# Designing a minibinder against a DUF501 protein

An arginine stands out on this surface of the DUF501 domain-containing protein from Oceanospirillaceae, presenting a positive charge from a loop near a patch of aromatic side chains. A 71-residue minibinder is modelled against this site.

Target sequence: MHRFDTRRQVPTPQQLELIEQQIGREPRGIEAVACATDTGLPLVLQMRTLVADQPFPTLYWLSGRDLCRAIGRIEDSGWVKQIEQALQEDDELRATYLAQQQRYVDKRWQLMRDEDRQRIEQLGFSDLFDRYGIGGIAQWDKVRCLHMQYAHWLAEGDNIIGERLEQEFSLSKQAYRL

Starting binder sequence: MFDISEEEIEKLKKKKGDYFEFVVAAVELFGLPEHFSHDPEEKRAIYAYLTLYFAEKGDDEKAREYYKKLQ

Here is the predicted structure of the unmutated complex.
């Protein structure tokens, strides 16, 4: 468990300024801040599923710049390959993760604006939002991107990959400036 | 002119489905984020795809930027 603020809130003007600094451009397509530090620094963004009629299946975007860099170093160390091997070798772990993938897909549909759901259906994109899970992957037993796994865990706690990242590296126990 | 195998890109598009379109959407929203892939081979494919995408779009500056990432 982490102690960051997971209340879903439309970004404040101050948070929008921080997000712009974090991503290096004007923020677009943000539904809410899904996780912030106790000082209000955004760490996870809930993303709109359509941006300019373009489908965007990534529900939770990790925005914290220092946190993204820390996770990048973990990715460079070969950790993703190790956890993907564990998923192949441990049926209980894999079943847990596959169930979490399905709940992620369900949650993305649940959080979708009614107008976006209608537009997605009109444009013929409904199948995309059923097939693509965490990190935009169609093979749900893969991990690909630790940023998206950890963002999901921060926002909802329902991600065994992010949970293991926290257990091993204590990422939520560090101070983040941006 | 970029030295990129279009046959290799088409093979990856078949394997990954709509993933590269999602990458383009993410790049438009966030720039070149660290979020895309740890896998060196997949990273190389992403950079190749983005190079061709932006070259076709006429954004030579971005195309050259991503081409540099291939090495």
């Amino acid at each position: 468990m982490h102690r960051f603020d997971t209340r879903r809130q439309v970004p404040t003007p101050q948070q929008l300024e921080l997000i712009e600094q974090q991503i290096g451009r004007e923020p677009r397509g943000i539904e809410a801040v899904a996780c912030a530090t106790d000082t209000g620094l955004p760490l996870v963004l809930q993303m709109r599923t359509l941006v300019a009629d373009q489908p965007f299946p990534t529900l939770y975007w990790l925005s914290g710049r220092d946190l993204c860099r820390a996770i990048g170093r973990i990715e460079d160390s070969g950790w993703v390959k190790q956890i993907e091997q564990a998923l192949q070798e441990d049926d209980e772990l894999r079943a847990t993760y596959l169930a979490q993938q399905q709940r992620y897909v369900d949650k993305r549909w649940q959080l979708m604006r009614d107008e976006d759901r209608q537009r997605i259906e009109q444009l013929g994109f409904s199948d995309l939002f059923d097939r693509y899970g965490i990190g935009g992957i169609a093979q749900w037993d893969k991990v690909r991107c630790l940023h998206m796994q950890y963002a999901h865990w921060l926002a909802e706690g329902d991600n065994i990959i992010g949970e293991r990242l926290e257990q091993e590296f204590s990422l939520s126990k560090q101070a983040y400036r941006l | 002119m970029f030295d990129i195998s279009e046959e290799e890109i088409e093979k990856l598009k078949k394997k990954k489905g709509d993933y590269f379109e999602f990458v383009v959407a993410a790049v438009e929203l966030f720039g070149l984020p660290e979020h895309f892939s740890h896998d060196p081979e997949e990273k190389r494919a992403i950079y190749a795809y983005l190079t061709l995408y932006f070259a076709e779009k006429g954004d030579d500056e971005k195309a050259r930027e991503y081409y540099k990432k291939l090495q």

All structures and binding outcomes here are computed, not measured. Each variant makes one substitution in the parent sequence, meaning the best design so far, and is compared with it.

## 1. G17I

Binder G17 lies in the loop before helix 2 and only grazes target Y132. What does isoleucine do here?

Result: G17I underperforms in silico. I17 finds no lasting target contact, and binder K16 no longer sits near target R144. A branched side chain may restrict a turn that glycine makes easily, while adding nothing to the interface.

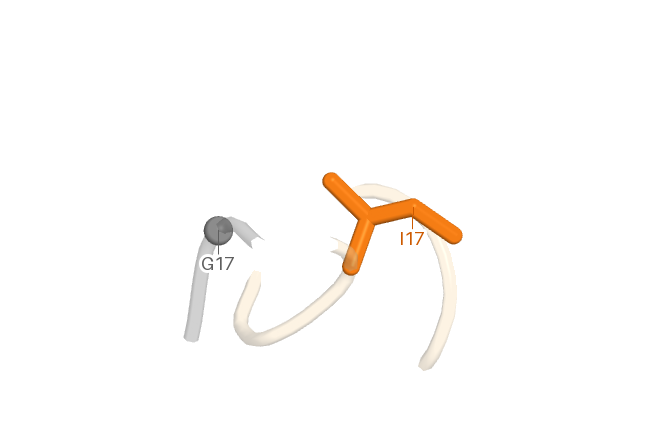
G17I, with the old binder laid onto the new pose and no target residue near enough to draw; close-ups show the old side chain in gray, the new one in orange and target residues in blue. Only one of the repeated predictions is pictured each time, with dashes for its possible hydrogen bonds; the text goes by what most predictions agree on, which may be fewer bonds.

## 2. Y19Q

Binder Y19, in helix 2, rests against target R144. How does glutamine compare?

Result: This variant is expected to be a weaker binder. Q19 touches target Y132 and hydrogen-bonds to R144 and the G136 backbone. However, binder D18 loses its packing against target L128 and Y132, and binder H38 leaves target V80. The new polar bonds apparently do not repay the loss of a broad ring against the arginine.

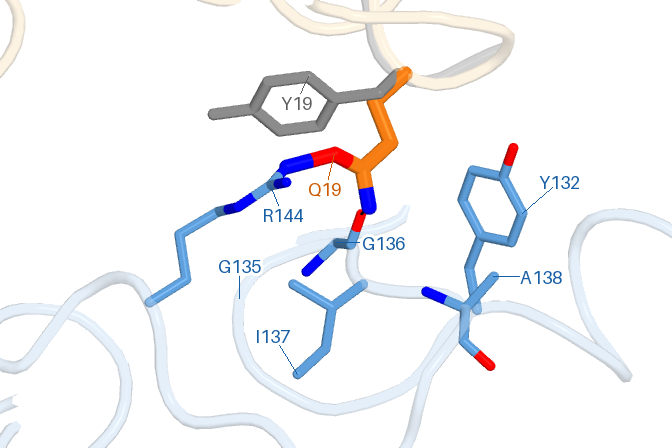
Y19Q with target Y132, G136, R144 and neighbouring residues.

## 3. A25G

Binder A25, in helix 2, contacts target Q54 and F56. What follows from removing its methyl group?

Result: The parent sequence outperforms A25G in silico. G25 hardly reaches either target residue. The loss of nonpolar contact probably matters, and glycine also tends to destabilize helices.

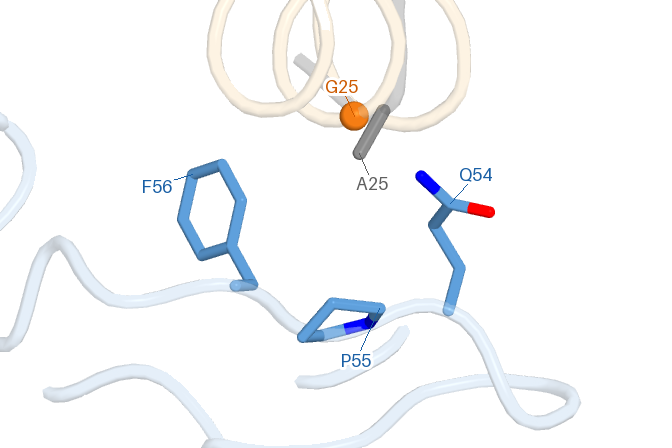
A25G beside target Q54, P55 and F56.

## 4. G31Y

Binder G31, in the loop after helix 2, just brushes target R25. What happens with a tyrosine there?

Result: A much weaker binder is expected. The model cannot place this variant reliably, so no new contacts can be described. The loop may need glycine's small size or backbone freedom.

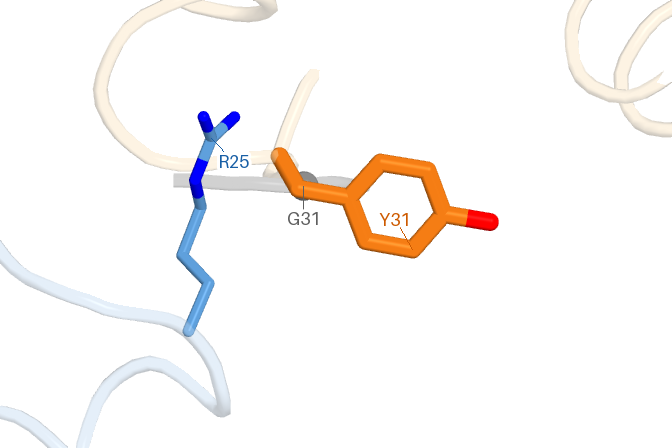
G31Y near target R25.

## 5. L29M

Binder L29, in helix 2, nestles among target R28, V51 and F56. How does the longer, unbranched methionine fare?

Result: In silico, L29M underperforms. M29 keeps those partners, adds target G29 and M47, and forms a backbone hydrogen bond with R28. Meanwhile, binder E28 loses its bond to R28, and binder F30 shifts off target F56 and gains target P27. Methionine's extra reach may come at the cost of its neighbours' fit.

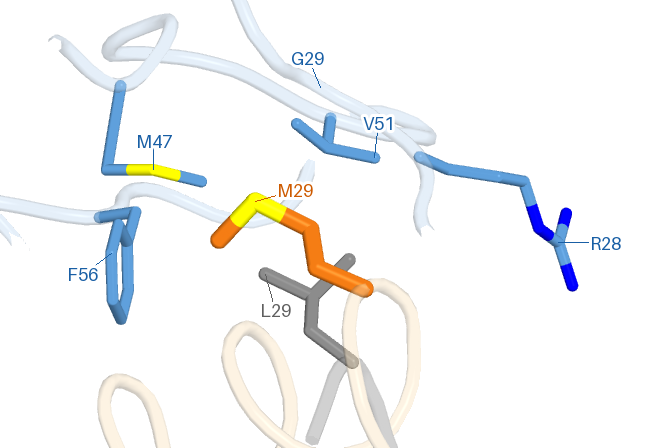
L29M among target R28, G29, M47, V51 and F56.

## 6. A25V

What does valine do in place of binder A25, whose methyl group meets target Q54 and F56?

Result: A25V is expected to be a stronger binder and becomes the parent sequence. V25 retains both contacts and also reaches target V51. Glycine, alanine and valine rank in order of size, suggesting that this spot rewards a modest increase in nonpolar bulk.

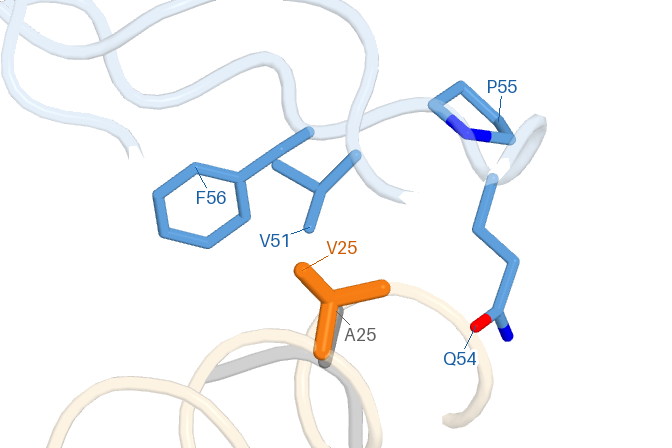
A25V with target V51, Q54, P55 and F56.

## 7. K62L

Binder K62, in helix 4, has no persistent contact with the target. What is the effect of leucine?

Result: K62L outperforms the parent sequence in silico and is carried forward with A25V. L62 also stays clear of the target. Elsewhere, binder H38 gains a backbone hydrogen bond with target R144, while binder D18 loses one to target Y132. These contacts do not clearly explain the gain, which may arise within the binder's own fold.

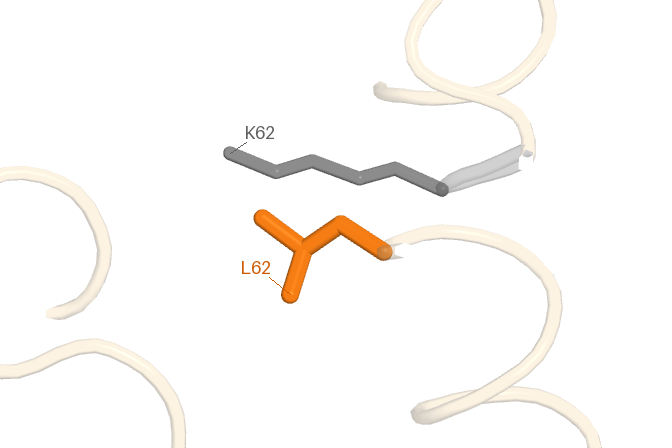
K62L, with no target residue close enough to be drawn.

## 8. E42D

Binder E42, in helix 3, forms a salt bridge with target R144. How does aspartate, with the same charge on a shorter side chain, perform?

Result: The prediction is for a weaker binder. D42 makes no sustained target contact, and binder F36 replaces P33 against target W61. Although binder H38 gains a hydrogen bond to the R144 backbone, the salt bridge is gone, probably because aspartate cannot span the distance.

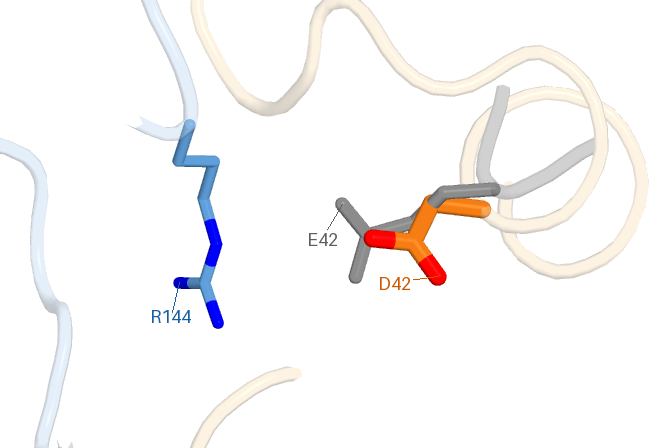
E42D and target R144.

## 9. F30I

Binder F30, at the end of helix 2, lies against target I23, M47 and W61. What changes with isoleucine?

Result: F30I underperforms the parent sequence in silico. I30 touches the same three residues, and nearby backbone hydrogen bonds form with target R25 and R28. But binder V25 loses target V51, and binder H35 loses target M148 and its bond to the target L62 backbone. The smaller side chain likely fills the pocket less well, shifting the binder.

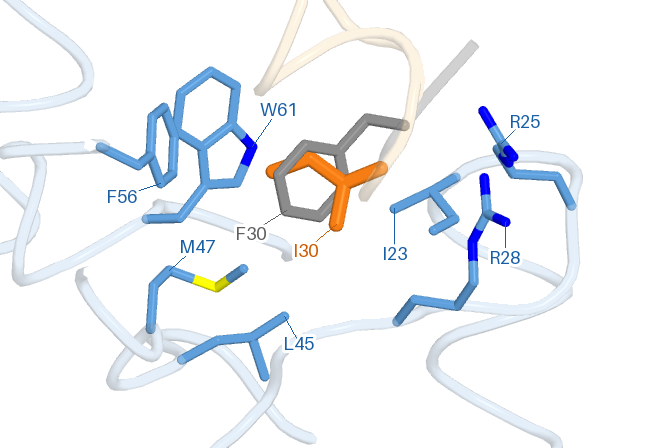
F30I with target I23, M47, F56, W61 and nearby residues.

## 10. F22L

Binder F22, in helix 2, contacts target P57, L128, Y132 and G136. How does leucine behave in its place?

Result: F22L is expected to be a far weaker binder. L22 keeps target P57 and Y132 and adds P55, but misses L128 and G136. Binder V25 also loses target V51. Hydrophobicity alone seems insufficient where a flat ring spans the pocket.

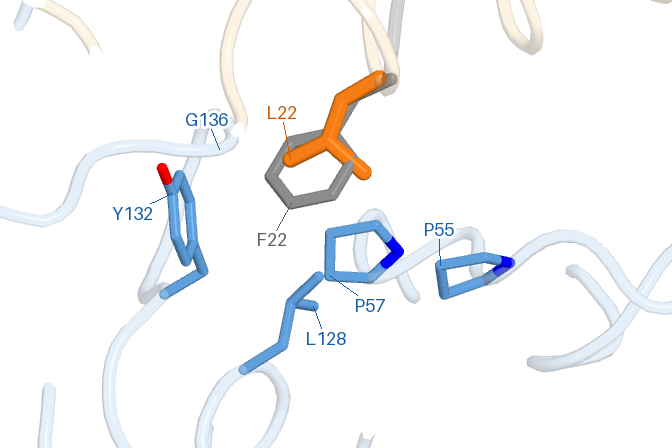
F22L among target P55, P57, L128, Y132 and G136.

## 11. G31W

What does tryptophan do at binder G31, the loop residue that skims target R25?

Result: This variant underperforms by a wide margin in silico. W31 still scarcely meets R25, and binder F36 gains contact with target W61. The contacts do not account for so large a drop, but both aromatic substitutions here are consistent with a turn that depends on glycine.

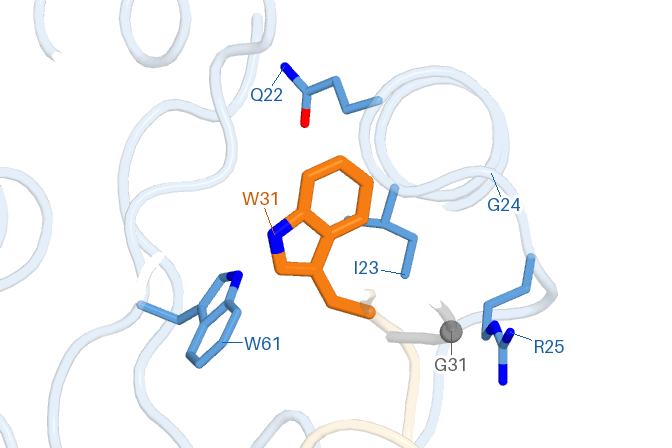
G31W near target Q22, I23, G24, R25 and W61.

## 12. F30Y

The ring of binder F30 sits against target I23, M47 and W61. What comes of adding a hydroxyl group?

Result: F30Y is expected to be a much weaker binder. Y30 touches target M47 and F56 but leaves I23 and W61, and binder L32 and F36 now contact W61. Binder V25 and L29 lose target V51 and F56, respectively. The hydroxyl probably fits poorly in this nonpolar pocket, which suits phenylalanine better than either alternative tried.

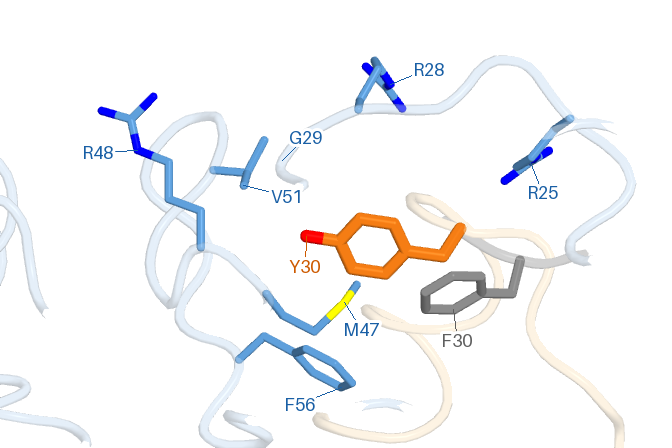
F30Y with target R25, R28, M47, V51, F56 and their neighbours.

## 13. E42Y

Binder E42 pairs its charge with target R144. How does a neutral aromatic side chain compare?

Result: In silico, E42Y underperforms heavily. Y42 makes only glancing contact with R144. Binder K16 now lies against that arginine, while binder Y19 loses its packing there and H38 its backbone bond. Together with E42D, this suggests that the position needs both negative charge and reach.

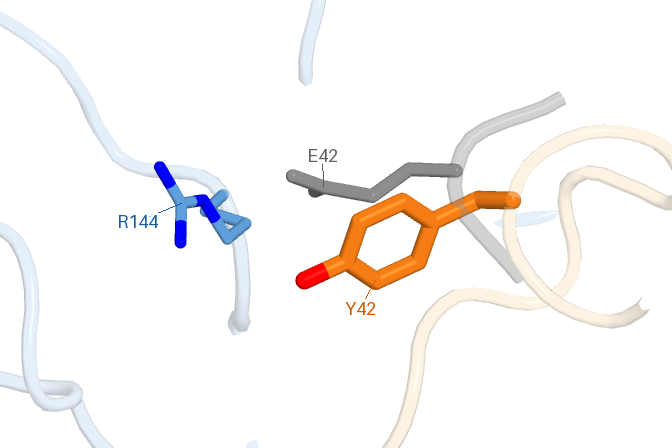
E42Y beside target R144.

## 14. F22Q

What happens when glutamine replaces binder F22 amid target P57, L128, Y132 and G136?

Result: A far weaker binder is expected. Q22 touches target P57 and Y132 and hydrogen-bonds to the G136 backbone, but does not reach L128. Binder D18 loses packing and a hydrogen bond with Y132. As with leucine, the likely cost is the missing ring, which one polar bond does not offset.

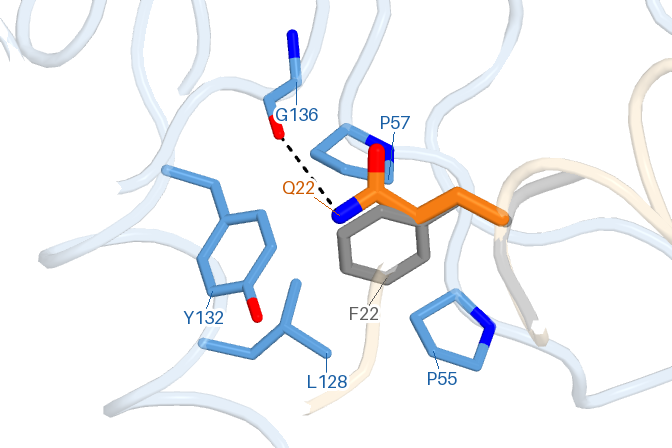
F22Q with target P55, P57, L128, Y132 and G136.

## 15. K16D

Binder K16, in the loop before helix 2, places a positive charge near target R144. What does reversing that charge do?

Result: K16D outperforms the parent sequence in silico and is kept. D16 forms a salt bridge with target R144, hydrogen-bonds to the A138 backbone and contacts Y132. Binder D18 regains its backbone bond to Y132, while binder Y19 and S37 gain contact with target G136 and R144, respectively. Turning repulsion into attraction plausibly settles this whole region.

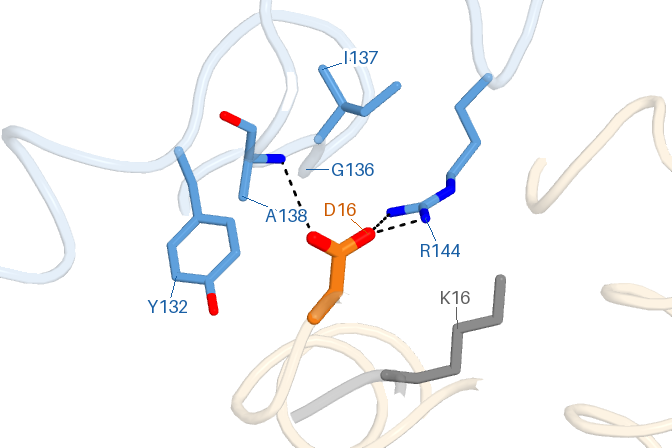
K16D with target Y132, G136, I137, A138 and R144.

## What this target wants from a binder

The best design is K16D/A25V/K62L. It is expected to be a far stronger binder than the starting sequence, and its interface is predicted with confidence.

Final binder sequence: MFDISEEEIEKLKKKDGDYFEFVVVAVELFGLPEHFSHDPEEKRAIYAYLTLYFAEKGDDELAREYYKKLQ

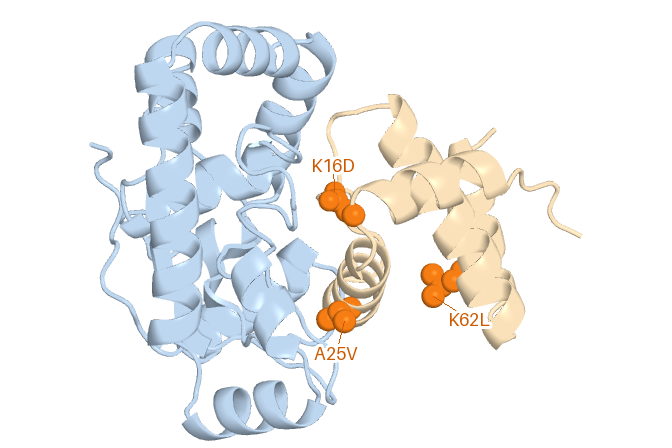
The final complex, with the target in pale blue, the binder in pale orange and side chains that differ from the start as orange spheres.

Around target R144, the predictions favor acidic binder residues that can reach it, D16 and E42, together with the ring of Y19. Binder K15 remains a like charge near this arginine and is untested.

Along binder helix 2, they favor shape-matched nonpolar side chains: F22 against target P57, L128 and Y132; V25 and L29 against target V51 and F56; and F30 against target I23, M47 and W61. Binder D18 adds a salt bridge to target R131, while binder H35 lies against target W61 and binder H38 against target V80 and R144, though none of these three is varied. Leucine is preferred to lysine at binder position 62, away from the interface.

The predictions argue against bulky replacements for binder G17 and G31, smaller or more polar side chains at F22 and F30, glycine at position 25, and a shorter or uncharged residue at E42. As Y19Q and L29M show, extra contacts at one position need not improve the modelled design when its neighbours lose theirs.